# An antibody interface on L-rhamnose mutarotase

The surface covered on Victivallis L-rhamnose mutarotase consisted mostly of helices and loops, mixing charged side chains with hydrophobic patches. The binder was an antibody Fv, numbered sequentially along each chain. All structures were computed, and every effect came from comparing predicted interfaces rather than from measurement.

Target sequence: MRNAFLLKLRPGCAEEYRRRHAAIWPDMLRALRNAGVADYTIWLDSRSGTLFAQRIVAAPERLDALRRDPVFQRWQESMAELLEPDPDGCGPSTVPLEELFHLD

Starting antibody: VH: QVQLVQSGGGLVQPGGSLRVSCAASGFTSNVLIMDWVRQAPGKGFEWVGRSFAYMGEVTTEYAASVRGRFTISRHTSEDLLYLELNTVKTEDTAVYFCARLVFKPPPGSDGSLTIAIWGQGTMVTVSS VL: DIQMTQSPSSVSASVGDRVIITCRASQGVRNYLAWYQQKPGRAPRLLIYDASNLQSGVPSRFSGRGSGTEFTLTINSLQPEDFATYYCQQRYSVPLTFGGGTKVEIK

Predicted starting complex, target first:
């Protein structure tokens, strides 16, 4: 199942965001794979600071297990300072996206 | 200037209910992880549970000793964390602390979350 | 659950003494261990994170070492303000667990 969402970088944080992902923890990669996450790509619109994240997810319940994984929580806490907060919710601003078209 | 201010607590009979509150102030970044930890009189600490804010949702986790009886909730627009103690027992008598966890190592380093900021503590006494 | 065993449970020492506190985990916790100081009626204070890193504002007479299952907190040249109870805590997995504490009393 394809899954996509938007995030918003704080101004001036793009290079640091890139650097941290280039040095992503091996344990974080294992946590993603164990949760059935594949083909995970994060794109940046550098003018707006919008991040577009796209991934394949094996099953929704495995994402629930990922949210409870201590490695995932540590990673998210380490990244939170680079992201714009959600004005209406908890944590960084996150906008889920609806898939409208796909060609194999 | 960054602090956690607790309120609520007090005396409650066994089987009763009680709420402890924690207000975060002075934080300039996202607050994702908040824990509850308790200390019985004259004893050490016991982790009670965790709240984790991610993608507009709050995920909670509980110690086995309180699961099914305690509830952690968050009012994100006000940076408030609650602990609802239900069906309380005398062994729940303790000072309850809220705690802010942060990642202290340089980003990209391997490391752990650390309780860097504690609330002042709130006494809950369960007595007949 | 990972059990944390702390020793000694108490120590009487004089100002200027070196105090060593040991913490042992029932399973490997890598370096995911913190040390806290608590004075009576107060919230704990973070001293050491990730086994050996000194928290900002903590005097350099405090130091931590260890990894895996064995850890030590050392107080070199004990001062009057160091009279407190000290706790280790593993942060490797939930439930987070604490040592039983070491009460340091000035003789």
């Amino acid at each position: 199942m394809r899954n996509a969402f938007l995030l918003k970088l704080r101004p001036g944080c793009a290079e640091e965001y890139r650097r941290r992902h280039a040095a992503i923890w091996p344990d974080m990669l294992r946590a993603l794979r164990n949760a059935g996450v594949a083909d995970y790509t994060i794109w940046l619109d550098s003018r707006s600071g919008t991040l577009f994240a796209q991934r394949i997810v094996a099953a929704p319940e495995r994402l629930d297990a990922l949210r409870r994984d201590p490695v995932f929580q540590r990673w998210q806490e380490s990244m939170a300072e680079l992201l714009e907060p959600d004005p209406d919710g908890c944590g960084p601003s996150t906008v889920p996206l609806e898939e409208l078209f796909h060609l194999d | 200037q960054v602090q956690l201010v607790q309120s609520g607590g007090g005396l409650v009979q066994p089987g009763g209910s009680l709420r402890v509150s924690c207000a975060a102030s002075g934080f300039t970044s996202n607050v994702l992880i908040m824990d509850w930890v308790r200390q019985a009189p004259g004893k050490g600490f016991e982790w009670v549970g965790r709240s984790f804010a991610y993608m507009g949702e709050v995920t909670t986790e509980y110690a086995a000793s309180v699961r099914g009886r305690f509830t952690i909730s968050r009012h994100t627009s006000e940076d408030l964390l609650y602990l609802e103690l239900n069906t309380v027992k005398t062994e729940d008598t303790a000072v309850y602390f809220c705690a802010r966890l942060v990642f202290k190592p340089p980003p990209g380093s391997d490391g752990s979350l650390t309780i860097a900021i504690w609330g002042q503590g709130t006494m809950v006494t369960v007595s007949s | 659950d990972i059990q944390m065993t702390q020793s000694p449970s108490s120590v009487s020492a004089s100002v200027g003494d070196r105090v060593i506190i040991t913490c042992r985990a029932s399973q490997g916790v890598r370096n995911y261990l913190a040390w806290y100081q608590q004075k009576p009626g107060r919230a704990p204070r973070l001293l050491i994170y990730d086994a050996s890193n000194l928290q900002s504002g903590v005097p350099s007479r405090f130091s931590g070492r260890g990894s895996g299952t064995e850890f030590t907190l050392t107080i070199n040249s004990l001062q009057p303000e160091d009279f407190a109870t000290y706790y280790c805590q593993q942060r490797y997995s939930v439930p987070l667990t604490f040592g039983g504490g070491t009460k340091v009393e000035i003789k």

Each design applied swaps to the parent sequence, the best one so far. Binder residues are labelled heavy-chain or light-chain; unlabelled residues belong to the target.

## Design 1

The swaps were heavy-chain Phe52His/Tyr54Trp/Gly56Phe/Phe103Pro. The first two positions had touched target Phe72 and Gln76, the glycine had grazed Cys90, and the last had rested against Trp25, Glu77 and Ser78.

What these swaps did to predicted binding was weaken it greatly. No reliable pose emerged, so contacts could not explain the loss.

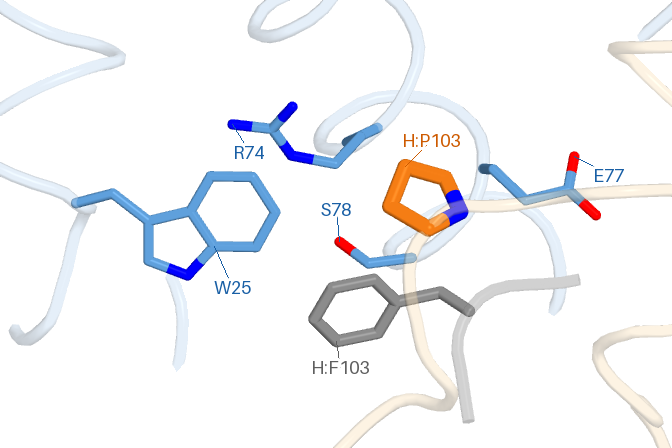
Heavy-chain Phe103Pro is overlaid on the parent pose near target Trp25, Glu77 and Ser78, with the old side chain gray, the new orange and the target blue. These views use one predicted model apiece and draw its polar contacts as dashes; only those that persist from model to model count as bonds in the text.

## Design 2

Heavy-chain Phe52Trp/Tyr54Ser/Ser109Asp came with light-chain Arg30Asp. The rings had covered Phe72 and Gln76, the serine backbone had hydrogen-bonded to Trp25, and the arginine had paired with Asp27.

The set was worth a look, because it severely impaired predicted binding. The antibody could not be placed confidently, although new acids near target Asp27 might have been repelled.

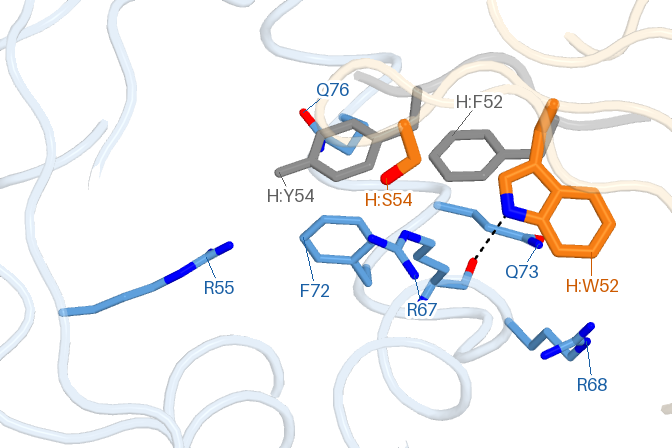
Heavy-chain Phe52Trp/Tyr54Ser is shown with target Phe72, Gln73 and Gln76.

## Design 3

In heavy-chain Leu32Ala/Arg50Phe/Pro107Ala/Leu113Glu, the first leucine had touched Gln76, Glu77, Ala80 and Pro92. The arginine had hydrogen-bonded to Gln73, the proline had met Arg20, and the second leucine had lain against Arg74 and Glu77.

With these installed, the antibody was predicted to be an inferior binder. Heavy-chain Ala32 reached only Glu77, and the last two positions lost steady contact, suggesting that nonpolar coverage mattered.

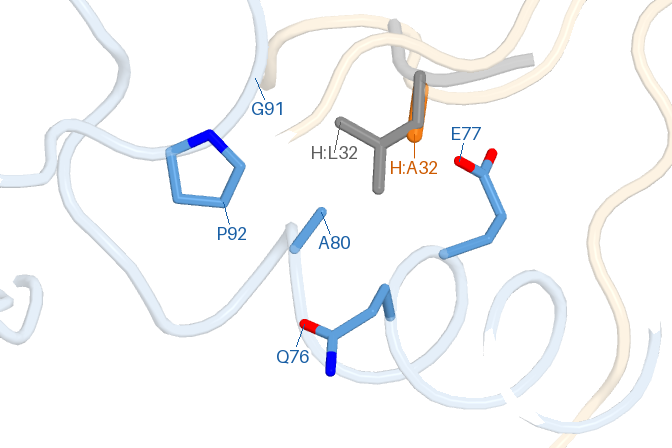
Heavy-chain Leu32Ala is shown with target Gln76, Glu77, Ala80 and Pro92.

## Design 4

Heavy-chain Ser29Glu/Met55Leu accompanied light-chain Arg30Lys. The serine had grazed Arg10 and Glu81, the methionine had covered Phe5 and Thr94, and the arginine had paired with Asp27.

On the matter of these swaps, predicted binding was essentially unaffected, and the parent sequence stayed. Leucine kept the packing and lysine the salt bridge, as their conserved chemistry would suggest.

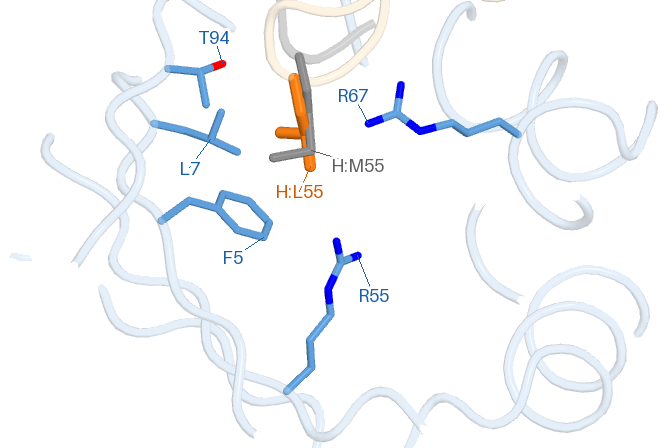
Heavy-chain Met55Leu is shown with target Phe5, Leu7 and Thr94.

## Design 5

Heavy-chain Tyr54Phe/Asp110Glu joined light-chain Arg91Asn. The tyrosine had touched Phe72 and Gln76, the aspartate had sat near the like-charged Asp27, and the arginine had lacked a steady partner.

What this did to predicted binding was strengthen it, giving a new parent sequence. Heavy-chain Phe54 added Pro92 packing and a backbone hydrogen bond to Arg67, while heavy-chain Glu110 reached Trp25 but remained near Asp27. Further heavy-chain hydrogen bonds to Arg67 suggested a better-seated loop, though no single swap could be credited.

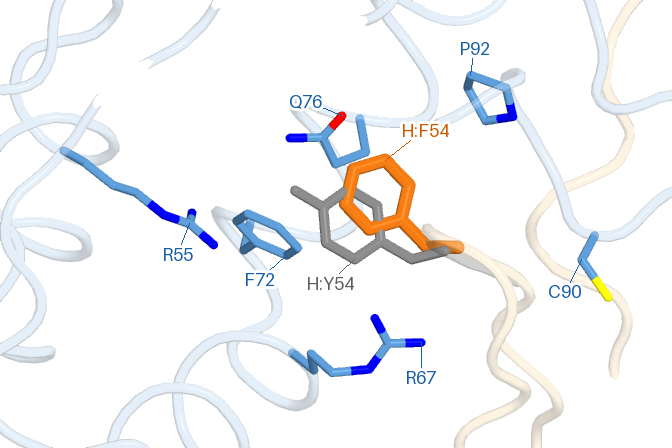
Heavy-chain Tyr54Phe is shown with target Arg67, Phe72, Gln76 and Pro92.

## Design 6

In heavy-chain Ile33Pro/Thr59Asp/Arg100Phe, the isoleucine had touched Gln73 and bonded to Glu77 through its backbone. The threonine had hydrogen-bonded to Arg67, and the arginine had paired with Glu77.

The trio merited a look, because it sharply impaired modelled binding. Both polar links to Glu77 vanished, although the aspartate formed a salt bridge with Arg67. Proline has no backbone NH to donate, which plausibly contributed.

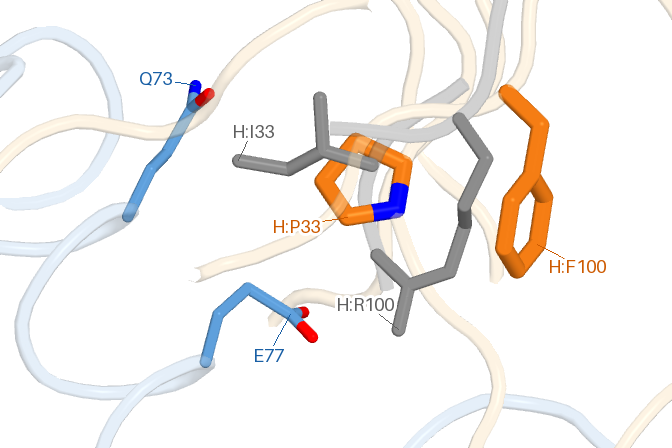
Heavy-chain Ile33Pro/Arg100Phe is shown with target Gln73 and Glu77.

## Design 7

Heavy-chain Pro105Lys changed a CDR-H3 residue that had made no lasting contact with the target.

With lysine installed, the antibody was predicted to be a superior binder and became the parent sequence. The lysine also found no partner, but the light-chain Asn91 backbone gained a hydrogen bond to Arg74. The benefit was probably indirect, perhaps through loop flexibility or charge.

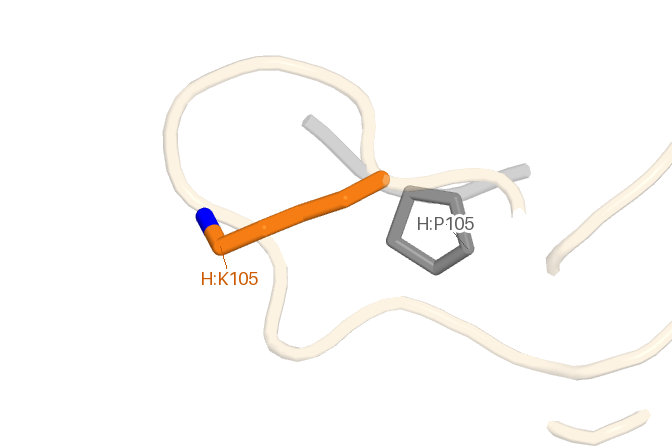
Heavy-chain Pro105Lys is shown with no target residue close enough to draw.

## Design 8

Heavy-chain Val58Phe/Arg100Gly came with light-chain Tyr32Phe/Ser93Ala. The arginine had paired with Glu77 and the tyrosine had leaned on Arg74; the valine had only skimmed Arg67 and Cys90, and the serine Pro70.

As for this combination, predicted binding suffered. Light-chain Phe32 still met Arg74, but the Glu77 salt bridge disappeared, as did hydrogen bonds from heavy-chain Asn30 to Ala80 and Leu83. The costs of these losses could not be separated.

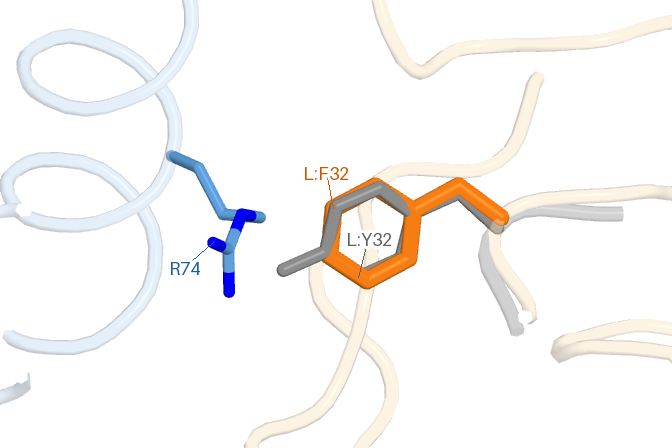
Light-chain Tyr32Phe is shown with target Arg74.

## Design 9

Heavy-chain Ile33Thr/Thr114Gly joined light-chain Arg30Ser/Tyr92Arg. The isoleucine had contacted Gln73 and Glu77, the threonine nothing steadily, and the arginine Asp27, while the tyrosine had brushed Pro70 and Arg74.

The set deserved a look, because it improved predicted binding, and it became the parent sequence. Heavy-chain Thr33 added a side-chain hydrogen bond to Glu77, and light-chain Arg92 formed a salt bridge with Asp69 and lay against Val71. These gains may have outweighed losing the Asp27 salt bridge.

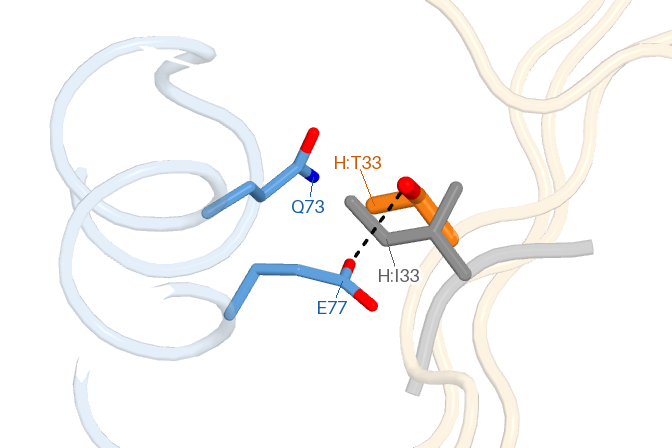
Heavy-chain Ile33Thr is shown with target Gln73 and Glu77.

## Design 10

Heavy-chain Thr33Ile/Phe54Tyr restored two starting residues, alongside light-chain Asn91Gly. The threonine had bonded to Glu77, the phenylalanine had covered Phe72, Gln76 and Pro92, and the asparagine backbone had bonded to Arg74.

What this did to predicted binding was leave it about as it was, so the parent sequence stayed. Tyrosine kept the packing and hydrogen-bonded to Gln76, possibly offsetting the bonds lost at the other two positions.

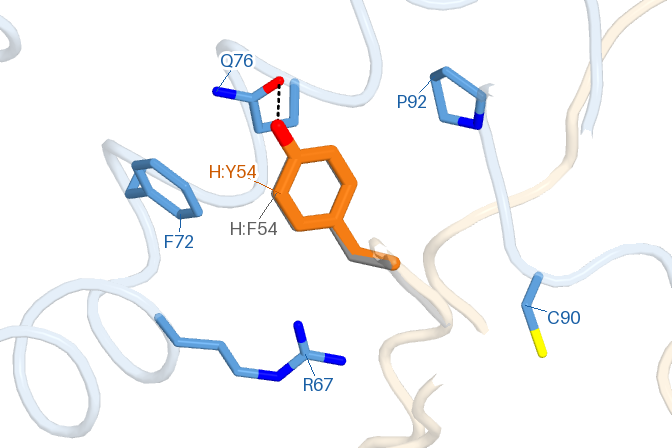
Heavy-chain Phe54Tyr is shown with target Phe72, Gln76 and Pro92.

## Design 11

Heavy-chain Phe54Ile/Glu110Ala accompanied light-chain Tyr32Asn/Ser93Thr. The phenylalanine had occupied the Phe72 patch, and the tyrosine had hydrogen-bonded to Asp27 while covering Val71 and Arg74. The glutamate had grazed Arg19, and the serine Pro70.

With these installed, the antibody was predicted to be a far inferior binder. The pose shifted, heavy-chain Ile54 missed Phe72, and light-chain Asn32 scarcely reached Arg74. Removing both rings probably unseated the antibody.

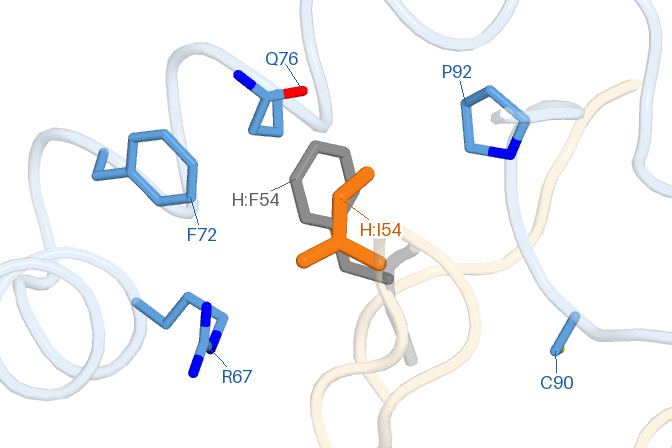
Heavy-chain Phe54Ile is shown with target Arg67, Phe72, Gln76 and Pro92.

## Design 12

In heavy-chain Phe54Leu/Thr59Ile/Phe103Gln, the first two positions had hydrogen-bonded to Arg67, the first also covering Phe72, Gln76 and Pro92. The third had only brushed Arg74.

On the matter of these swaps, modelled binding suffered. Leucine fell short of Pro92, and the loop's hydrogen bonds to Arg67 were lost. Isoleucine resembles threonine in shape but lacks its hydroxyl, which may have helped undo that network.

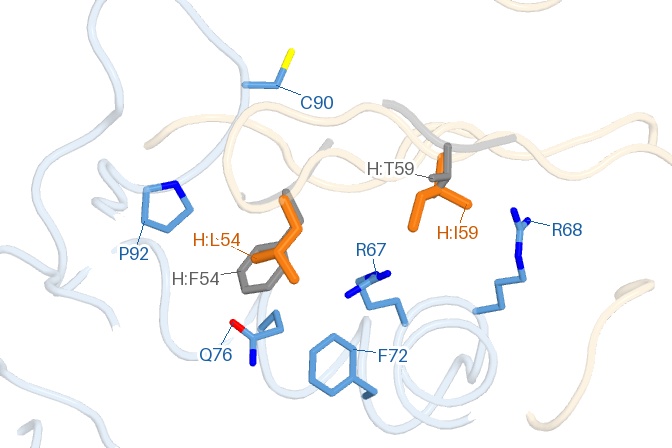
Heavy-chain Phe54Leu/Thr59Ile is shown with target Arg67, Arg68, Phe72 and Pro92.

## Design 13

Heavy-chain Ser29Phe/Phe103Trp/Pro106Leu came with light-chain Tyr32Asn. The serine had touched Glu81, the phenylalanine had skimmed Arg74, the proline had met Arg20 and Ser78, and the tyrosine had spanned Asp27, Val71 and Arg74.

What these did to predicted binding was weaken it greatly. Tryptophan reached Glu77 and Ser78, but leucine found no partner and asparagine made only a hydrogen bond to Arg74. The lost tyrosine and proline packing was a likely cause.

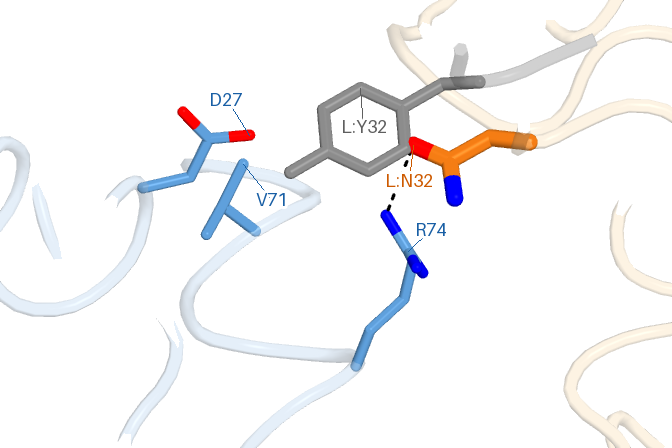
Light-chain Tyr32Asn is shown with target Asp27, Val71 and Arg74.

## Design 14

Heavy-chain Arg50Ser/Phe54Leu joined light-chain Tyr32Phe. The arginine had hydrogen-bonded to Gln73 and the tyrosine to Asp27, while the phenylalanine had covered Phe72, Gln76 and Pro92.

The group was worth examining, because it impaired predicted binding. Both hydrogen bonds disappeared and leucine again missed Pro92. Light-chain Phe32 preserved the ring's packing, so any cost there probably came from the missing hydroxyl.

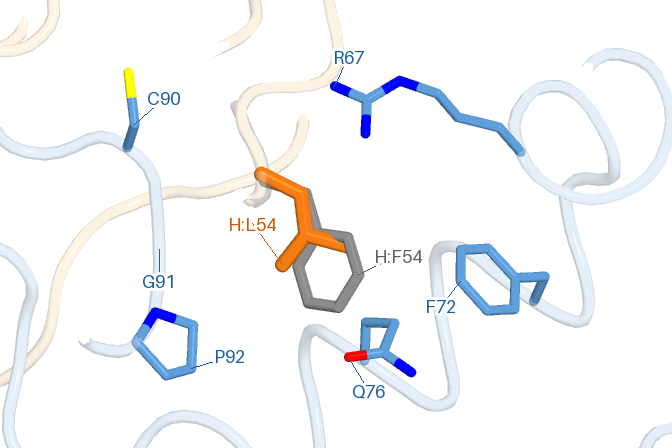
Heavy-chain Phe54Leu is shown with target Phe72, Gln76 and Pro92.

## Design 15

Heavy-chain Arg100Thr replaced the arginine that had formed a salt bridge with Glu77.

With threonine installed, the antibody was predicted to be a roughly equivalent binder, and the parent sequence stayed. Nothing replaced the bridge, so it apparently contributed little, perhaps because pairing charges costs them hydration. This pointed to the accompanying swaps as likelier causes in designs 6 and 8.

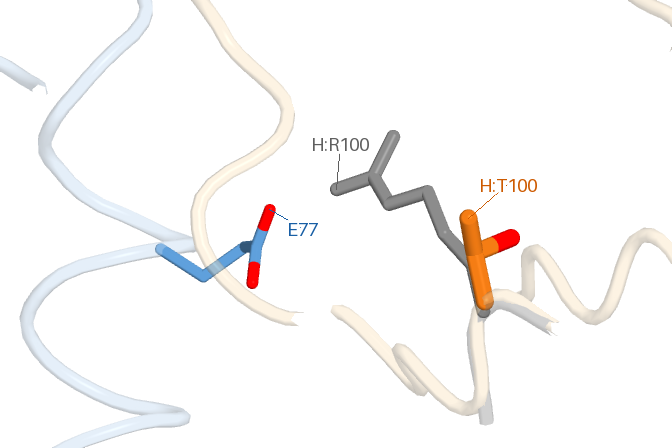
Heavy-chain Arg100Thr is shown with target Glu77.

## Design 16

Heavy-chain Thr59Gln lengthened a side chain that had rested against Arg67 and hydrogen-bonded to it.

As for this lone swap, predicted binding suffered greatly. Glutamine kept both interactions, but heavy-chain Phe52 and Phe54 lost their backbone bonds to Arg67, and the former also left Phe72. The longer side chain probably held Arg67 in a position less suited to the rest of the loop.

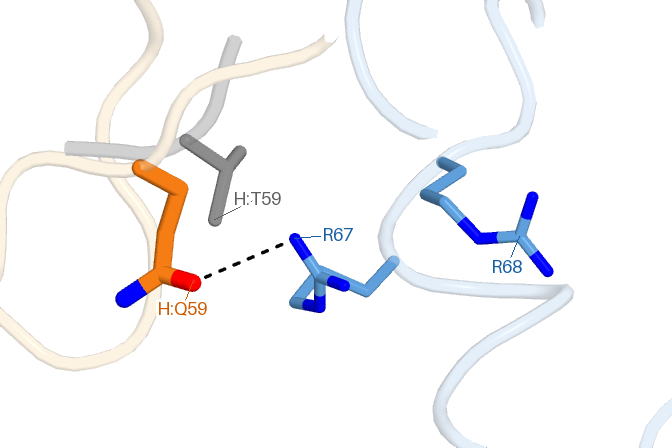
Heavy-chain Thr59Gln is shown with target Arg67 and Arg68.

## Design 17

Heavy-chain Pro107Leu/Ser109His accompanied light-chain Ser30Asn/Tyr32His. The proline had contacted Arg19 and Ala23, both serines had been marginal, and the tyrosine had spanned Asp27, Val71 and Arg74.

What the swaps did to modelled binding was weaken it. The leucine lost contact, light-chain His32 kept only Arg74, and light-chain Arg92 lost its bridge to Asp69. The smaller ring may have supported this edge less well.

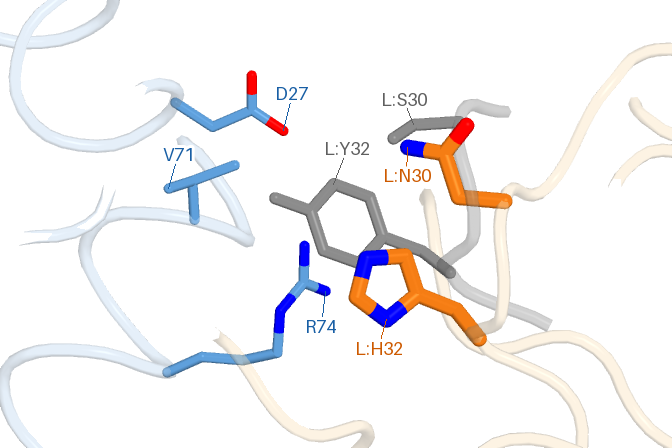
Light-chain Ser30Asn/Tyr32His is shown with target Asp27, Val71 and Arg74.

## Design 18

In heavy-chain Leu32Asn/Phe54Glu/Ser109Leu, the leucine had lain against Gln76, Glu77 and Ala80, and the phenylalanine against Phe72, Gln76 and Pro92. The serine had grazed Arg19 and Arg20.

The set was worth a look, because it severely impaired predicted binding. No dependable pose was available to explain this, but polar and charged groups plausibly suited the two packing sites poorly.

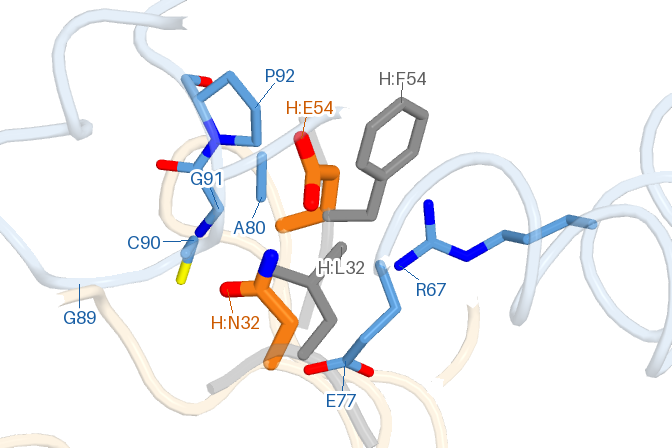
Heavy-chain Leu32Asn/Phe54Glu is overlaid on the parent pose near target Arg67, Glu77, Ala80 and Pro92.

## What the target wanted

Design 9 was the best overall, with far better predicted binding than the start and a confidently modelled interface. It carried heavy-chain Ile33Thr/Tyr54Phe/Pro105Lys/Asp110Glu/Thr114Gly and light-chain Arg30Ser/Arg91Asn/Tyr92Arg.

Final antibody: VH: QVQLVQSGGGLVQPGGSLRVSCAASGFTSNVLTMDWVRQAPGKGFEWVGRSFAFMGEVTTEYAASVRGRFTISRHTSEDLLYLELNTVKTEDTAVYFCARLVFKKPPGSEGSLGIAIWGQGTMVTVSS VL: DIQMTQSPSSVSASVGDRVIITCRASQGVSNYLAWYQQKPGRAPRLLIYDASNLQSGVPSRFSGRGSGTEFTLTINSLQPEDFATYYCQQNRSVPLTFGGGTKVEIK

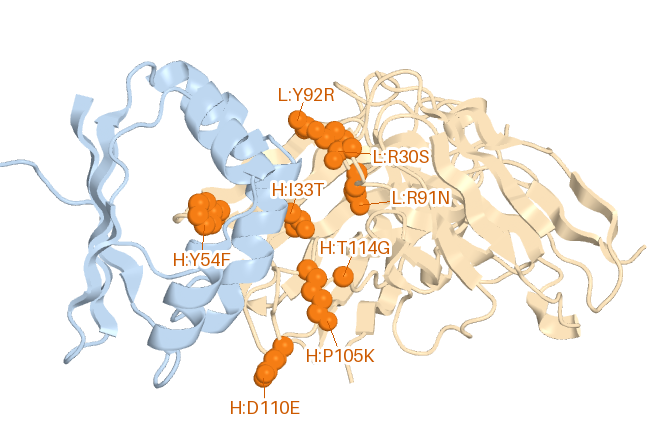
The final complex is shown with the target pale blue, the binder pale orange and the side chains changed from the start as orange spheres.

The predictions favored a CDR-H2 loop hydrogen-bonded around target Arg67, with a short, hydroxyl-bearing threonine at heavy-chain 59. They favored phenylalanine or tyrosine at heavy-chain 54 to span Phe72, Gln76 and Pro92, flanked by hydrophobic heavy-chain Phe52 and Met55. Heavy-chain Leu32 and a backbone NH at heavy-chain 33 suited the helix around Glu77.

On the light chain, they favored tyrosine at 32 against Asp27, Val71 and Arg74, and arginine at 92 facing Asp69. Lysine was preferred to proline at heavy-chain 105 despite making no steady contact, whereas the heavy-chain Arg100 salt bridge was dispensable.

The predictions argued most directly against glutamine at heavy-chain 59. Less certainly, because the swaps came in groups, they also argued against non-aromatic residues at heavy-chain 54, proline at heavy-chain 33, and replacing light-chain Tyr32 or heavy-chain Leu32, Arg50, Pro106 and Pro107.